# Side-chain replacements in a minibinder against a bacterial nucleotidyltransferase domain

The surface covered by the binder ran from a largely hydrophobic helix, across strands bearing exposed aspartates, to a loop containing glycine, serine and tyrosine. It belonged to a bacterial polymerase beta nucleotidyltransferase domain-containing protein, and the binder was a helical miniprotein of 82 residues.

Target sequence: MIDTTQYSKQIVPILKRYSVPKAAFFGSVVDGKYVPGKSDIDILVQPADGMSLMDFIGLKQDIEDAIGTEVDLVSYNGMSKYIKDSILSNEQVFYETT

Starting binder sequence: MKTLSEQIIDLAKDIFGFNDDALDEINDVLEHFINAEKKWDLMSMVMQHAKYLGKKFGTGGNVTPERMREFRRKLEALIMAQ

Predicted complex (target, then binder):
């Protein structure tokens, strides 16, 4: 089983730089089916107000550079009705400003 | 002249090989996101729905991590060209 604490320690400072208020792991890294080197790490984020597409892509790239593996970065607002409940039912929130 | 939606559907068919029923489902989801103010919502939705269809039987699709990376790269280019 993968230890997500290692990743979250590296990711949180980057989220703070981008003013992201919330992030969670989901998918294979949470349900135990993650295969290092073959699977992406699935991350949900709430993008900051005013974030551009270039900022979103840059955030993904900065996270990948920090943790050394590919990331699938997904907006909380970009989930279709077909998949939303499935993703949210196994999310593991690792950062949230309150 | 093809719309952004038509280009996204063509790309999904070309890369993944989805059948018409699966492509119709992607198009239905696109109707809700194609005019999203934040283009990263459109990207997130399309990428995740393709991944979902790849796990669903009967879609005709072949969705692999390598094909997902190719799809993402080309999808980003399509959206950025708007």
């Amino acid at each position: 089983m993968i230890d997500t604490t290692q990743y979250s320690k590296q990711i949180v400072p980057i989220l703070k730089r981008y003013s992201v208020p919330k992030a969670a792991f989901f998918g294979s890294v949470v349900d135990g089916k993650y295969v290092p080197g073959k699977s992406d790490i699935d991350i949900l984020v709430q993008p900051a107000d005013g974030m551009s597409l270039m900022d979103f892509i840059g955030l993904k790239q900065d996270i990948e550079d920090a943790i050394g593996t590919e990331v699938d970065l997904v907006s909380y607002n970009g989930m279709s009705k077909y998949i939303k409940d499935s993703i949210l039912s196994n999310e593991q929130v690792f950062y949230e400003t309150t | 002249m093809k719309t952004l939606s038509e280009q996204i559907i063509d790309l999904a068919k070309d890369i993944f090989g989805f059948n018409d029923d699966a492509l119709d489902e992607i198009n239905d989801v696109l109707e809700h996101f194609i005019n999203a103010e934040k283009k990263w919502d459109l990207m997130s939705m399309v990428m995740q729905h393709a991944k979902y269809l790849g796990k669903k039987f009967g879609t005709g699709g072949n969705v692999t991590p390598e094909r997902m990376r190719e799809f993402r790269r080309k999808l980003e280019a399509l959206i950025m060209a708007q």

Every structure and outcome here came from computation, and no affinity was measured. Each mutant was built from, and compared with, the best design up to that point, which I call the reference.

1. In the mutant with Glu25 to Trp and Asp41 to Thr, the binder's predicted hold on the target was far weaker. Glu25, in binder helix 2, had rested against target Tyr82, while Asp41, in helix 3, had hydrogen-bonded to target Ser75 and touched Asn77. The mutant could not be placed reliably, so neither replacement could be singled out. The starting design remained the reference.

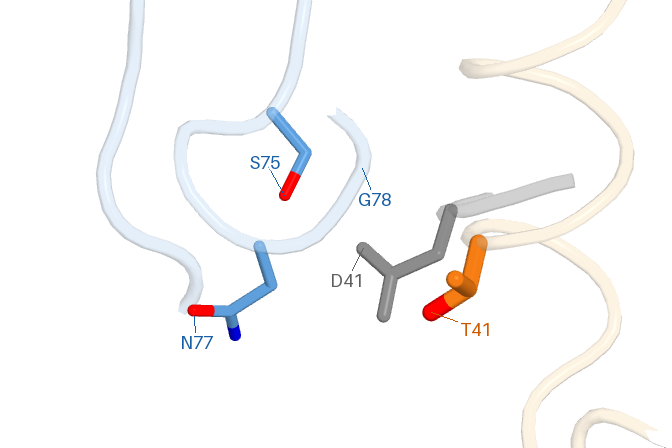
Binder Asp41 to Thr beside target Ser75, Asn77 and Gly78, with the old side chain gray, the new one orange and target residues blue. These views use one predicted model apiece and draw its polar contacts as dashes; the description keeps to bonds found in a majority of the models.

2. With Gln48 to Tyr and Lys51 to His, expected affinity decreased. On binder helix 3, Gln48 had hydrogen-bonded to target Asp72, and Lys51 had formed salt bridges with target Asp42 and Asp72. Histidine, shorter and mostly neutral, may have suited that acidic pair poorly, but no dependable structure emerged to show it. Both replacements were dropped.

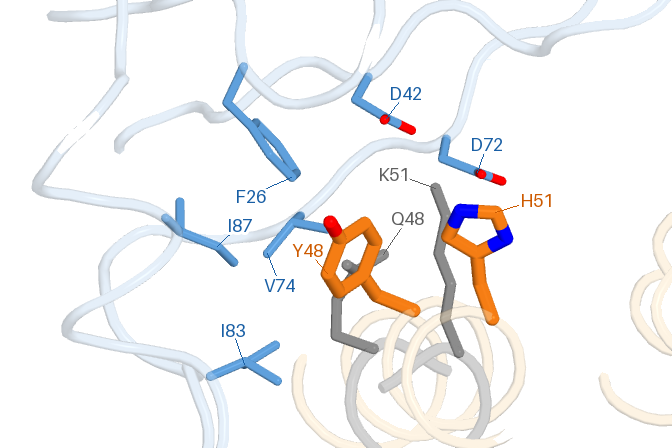
Binder Gln48 to Tyr and Lys51 to His, near target Asp42, Asp72, Val74 and Ile83.

3. The mutant carrying Trp40 to Tyr and Gln48 to Ser was predicted to associate far more readily than the reference. Early in binder helix 3, Tyr40 kept the tryptophan's contacts with target Pro47, Ser52, Leu53 and Phe56, and added Met51. Ser48 gave up the hydrogen bond to target Asp72 and only grazed Val74, Gly78 and Ile83. Smaller side chains may have let the helix settle better, though the credit could not be divided. This mutant became the reference.

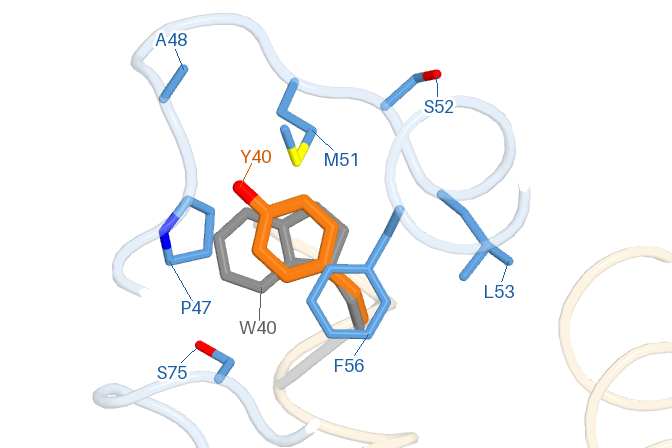
Binder Trp40 to Tyr among target Pro47, Met51, Ser52, Leu53 and Phe56.

4. Following Glu25 to Asp and Tyr40 to Phe, modelled binding was essentially unaltered. Asp25 still reached target Tyr82, and Phe40 met the same target residues as the tyrosine had. This suggested that the ring at position 40 mattered more than its hydroxyl, as would suit a mostly nonpolar patch. The reference stayed as it was.

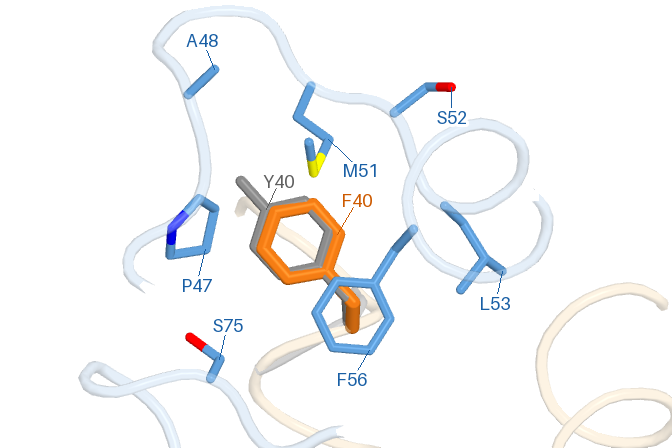
Binder Tyr40 to Phe, with target Pro47, Met51, Leu53 and Phe56.

5. What Phe33 to Tyr and Lys38 to Pro produced was much weaker predicted binding. Phe33, in binder helix 2, had lain against target Gly78, whereas Tyr33 found no lasting partner. Position 38, in a binder loop, only brushed target Met51 before and after. The added hydroxyl may have been hard to bury, or proline may have strained the loop, and neither replacement was kept.

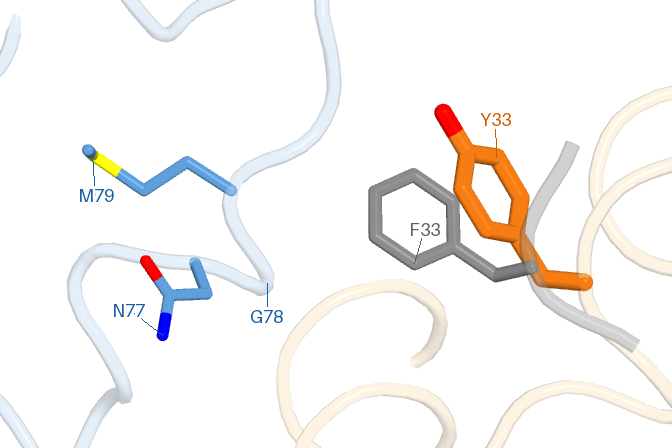
Binder Phe33 to Tyr beside target Asn77, Gly78 and Met79.

6. In the His49 to Gln mutant, the binder's computed grip was weaker. This helix 3 position retained both its hydrogen bond to target Ser80 and its contact with Tyr82, but fitted less closely against the serine. Binder Glu25 also lost touch with target Tyr82. The flat histidine ring apparently offered a fit that a flexible amide lacked, and His49 stayed.

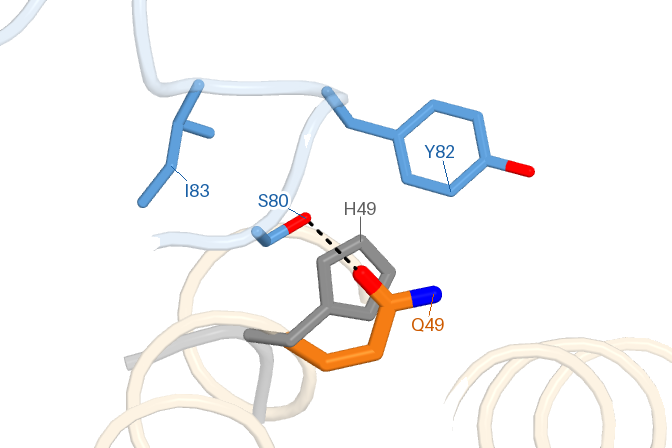
Binder His49 to Gln near target Ser80, Tyr82 and Ile83.

7. With Ser44 to Gln, expected affinity fell steeply. Ser44, in binder helix 3, had nestled against target Val74, Ser75 and Gly78, hydrogen-bonding to the backbone of Ser75. The mutant yielded no trustworthy arrangement of the complex. A site so close to the target's main chain probably had no room for glutamine, and the serine was retained.

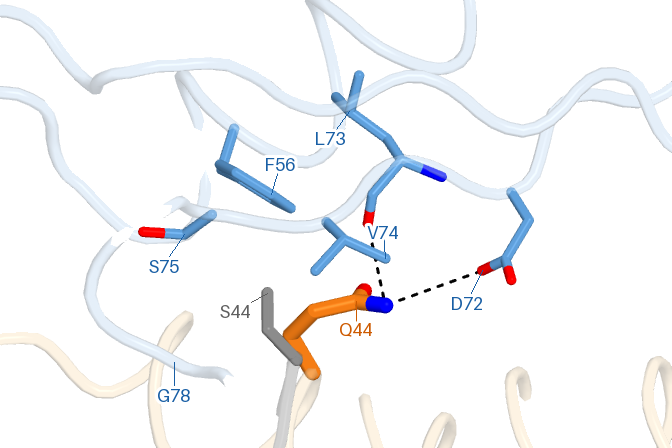
Binder Ser44 to Gln, with target Phe56, Val74, Ser75 and Gly78.

8. The Met45 to Ala mutant was predicted to associate more readily than the reference. Ala45, in binder helix 3, kept the backbone-to-backbone hydrogen bond with target Gly78 and shed the methionine's contact with Ser80. Around it, binder Asp28, Phe33 and Asp41 gained contacts with target Tyr82, Met79 and Gly78, respectively. Removing bulk seemed to let these neighbours close in on the target loop. Ala45 joined the reference.

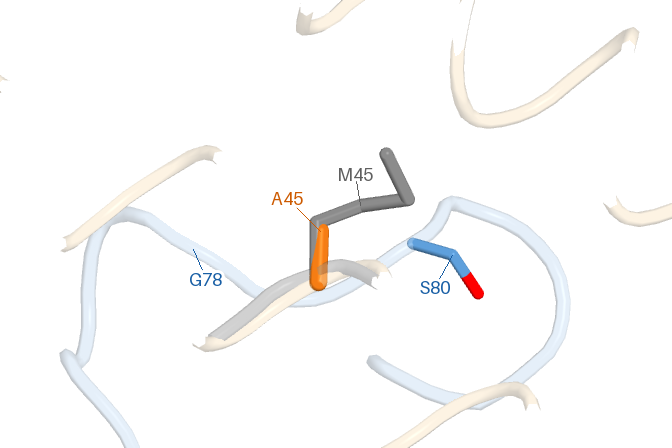
Binder Met45 to Ala beside target Gly78 and Ser80.

9. Following Ser48 to Lys and His49 to Tyr, modelled binding was greatly reduced. Where serine had hardly reached the target, Lys48 formed salt bridges with its Asp42 and Asp72 and touched Phe26, Val74 and Ile83. Tyr49 stayed against target Tyr82 but lost the hydrogen bond to Ser80. That loss, or crowding by the lysine, may have outweighed the new charge pairs. The reference was unchanged.

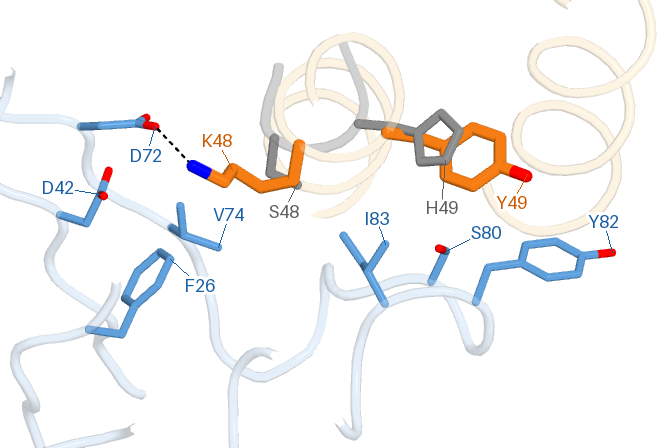
Binder Ser48 to Lys and His49 to Tyr, near target Asp42, Asp72, Ser80 and Tyr82.

10. What Ala45 to Leu and Arg69 to Lys gave was far weaker computed binding. Lys69, in binder helix 4, preserved the salt bridge with target Glu70. Leu45 reached beyond target Gly78 to Met79 and Ser80, while binder Phe33 came away from Gly78 and Met79. I inferred that renewed bulk at 45 displaced its neighbours, although the lysine could have contributed. Neither was carried forward.

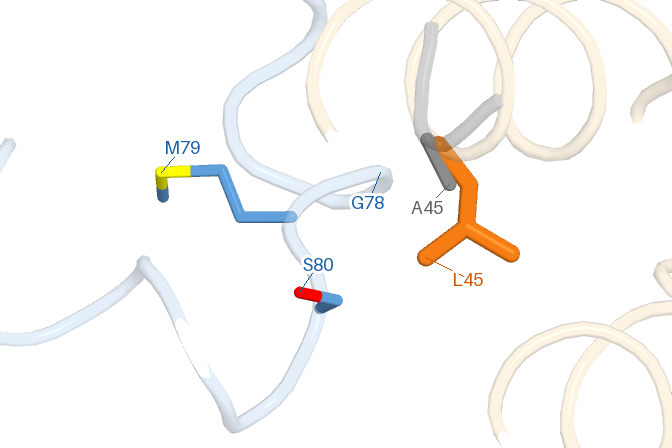
Binder Ala45 to Leu against target Gly78, Met79 and Ser80.

11. In the Met80 to Leu mutant, the binder's predicted hold was about the same. Near the end of binder helix 4, leucine touched target Leu53 and Met54 just as methionine had. Either hydrophobic side chain seemed adequate for this nonpolar stretch of the target helix, and the reference kept Met80.

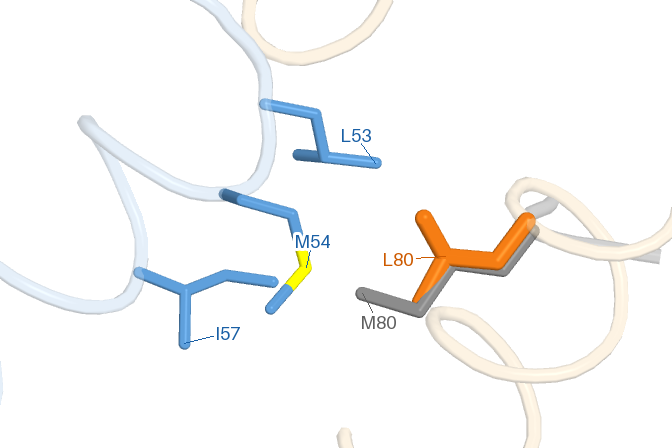
Binder Met80 to Leu near target Leu53, Met54 and Ile57.

12. With Glu76 to Asp, expected affinity declined. Glu76, in binder helix 4, had leaned on target Ile57, but aspartate made no persistent contact with the target. Because the charge was the same, the likely cause was the missing methylene group, which had given glutamate extra reach and some nonpolar surface. The replacement was set aside.

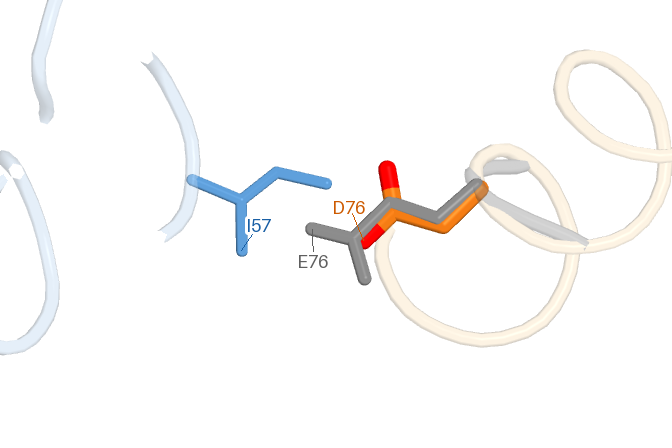
Binder Glu76 to Asp beside target Ile57.

13. The mutant with Lys51 to Arg and Ile79 to Val was predicted to associate less readily. Lysine had bridged target Asp42 and Asp72, whereas arginine paired with Asp40 and Asp72. Position 79, in binder helix 4, only skimmed target Leu53 in either form. The exact placement of the positive charge may have mattered, or valine may have loosened the binder's own packing. The reference stood.

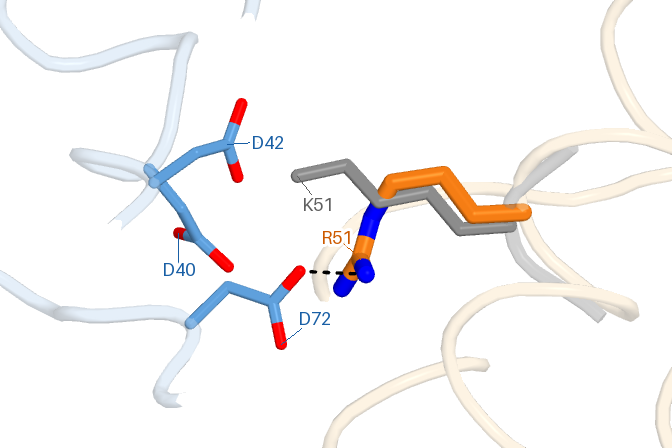
Binder Lys51 to Arg among target Asp40, Asp42 and Asp72.

14. Following Phe33 to Tyr and Ser44 to Arg, modelled binding was sharply reduced. Phe33 had covered target Gly78 and Met79, and Ser44 had bonded to the backbone of target Ser75. The mutant's placement was too uncertain to reveal new contacts. Arginine plausibly overfilled site 44, as suspected for glutamine, but its effect was not separated from the tyrosine's. Both were discarded.

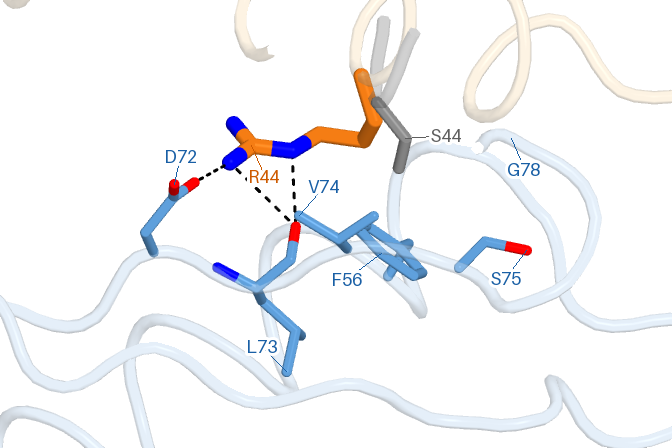
Binder Ser44 to Arg, with target Phe56, Asp72, Val74 and Ser75.

15. What Phe33 to Ser and Ser44 to Ile produced was much weaker predicted binding. Ser33 lost the ring's contacts with target Gly78 and Met79. Ile44 added a contact with target Phe56, but its side chain could not hydrogen-bond to Ser75, and binder His49 lost its bond to target Ser80. Extra hydrophobic contact apparently did not repay these losses, and the reference remained.

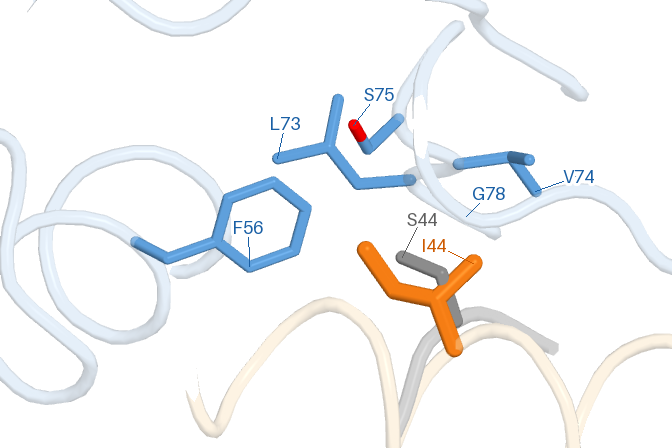
Binder Ser44 to Ile near target Phe56, Val74, Ser75 and Gly78.

16. In the mutant with Tyr40 to Val and Ala45 to Glu, the computed hold was far weaker. Val40 no longer reached target Ser52 or Leu53. Glu45 spread onto target Met79 and Ser80, while binder Glu25, Asp28 and Val29 lost contacts with that loop. Too little side chain at 40 and too much at 45 were both plausible causes. Neither replacement was adopted.

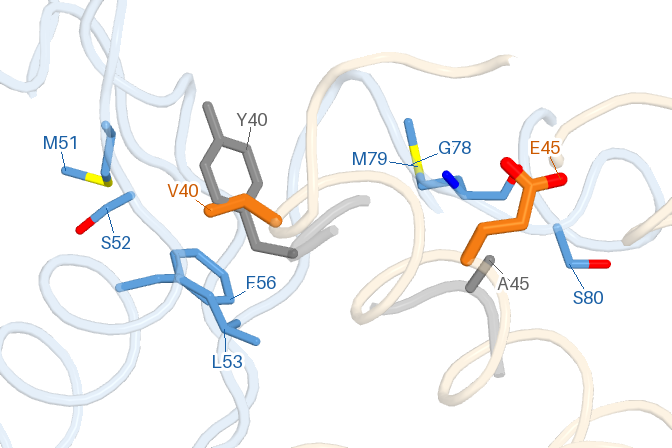
Binder Tyr40 to Val and Ala45 to Glu, with target Leu53, Phe56, Gly78 and Ser80.

17. With Glu76 to Ile and Met80 to Leu, expected affinity increased. Ile76 took over the contact with target Ile57, and Leu80 touched target Leu53 but no longer Met54. Since Leu80 alone had made little difference to the same reference, the gain pointed to Ile76, at least in this pairing. A wholly nonpolar side chain presumably suited the target's isoleucine better than a charged one. Both replacements entered the reference.

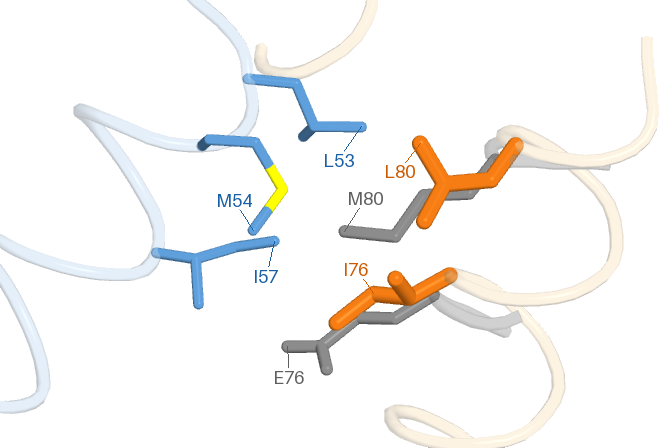
Binder Glu76 to Ile and Met80 to Leu, beside target Leu53, Met54 and Ile57.

18. The mutant carrying Tyr52 to His and Arg72 to Tyr was predicted to associate about as readily as the reference. His52, in binder helix 3, kept the contact with target Ile83. Tyr72, in helix 4, stayed against target Lys60 while removing a close approach of two positive charges. The contacts did not explain why that relief brought no gain, and the pair was not retained.

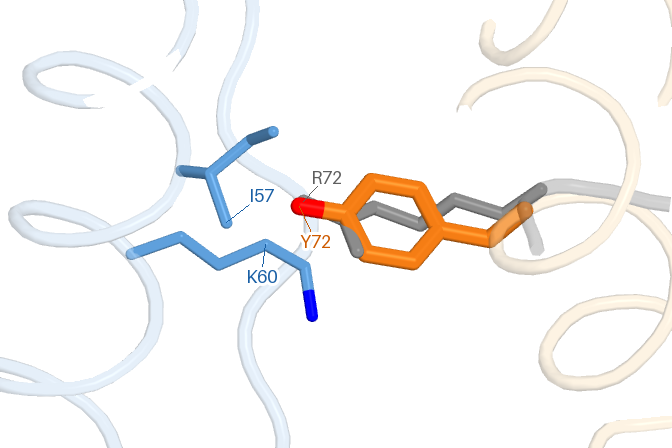
Binder Arg72 to Tyr near target Ile57 and Lys60.

The best design overall was mutant 17, whose predicted binding ranked far above the start and whose interface was modelled with confidence. It carried Trp40 to Tyr, Met45 to Ala, Gln48 to Ser, Glu76 to Ile and Met80 to Leu.

Final binder sequence: MKTLSEQIIDLAKDIFGFNDDALDEINDVLEHFINAEKKYDLMSAVMSHAKYLGKKFGTGGNVTPERMREFRRKLIALILAQ

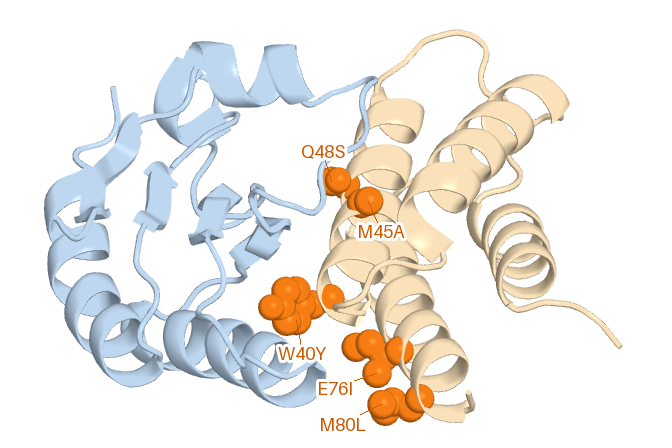
The whole final complex, with the target pale blue, the binder pale orange and side chains that differ from the start as orange spheres.

So what did this target want from a binder? At the centre, the predictions favored small side chains on helix 3: serine at 44, hydrogen-bonded to the backbone of target Ser75 and Gly78, and alanine at 45, close against Gly78. Serine at 48 fitted that picture, though it was never tested alone.

Around this centre, the favored designs placed rings. Tyrosine or phenylalanine at binder position 40 covered target Pro47, Met51, Leu53 and Phe56. Binder Phe33 lay over target Gly78 and Met79, and His49 combined a hydrogen bond to target Ser80 with contact to Tyr82. On the flanks, they paired binder Lys51 with target Asp42 and Asp72, and met the target's hydrophobic helix with isoleucine at 76 and leucine or methionine at 80.

The predictions argued most directly against added bulk at binder positions 44 and 45, glutamine at 49 and aspartate at 76. On evidence from paired replacements only, they also discouraged changing Phe33 or Lys51, or removing the ring at 40. Above all, they disfavored larger central side chains that gained contacts of their own while their neighbours lost touch with the target.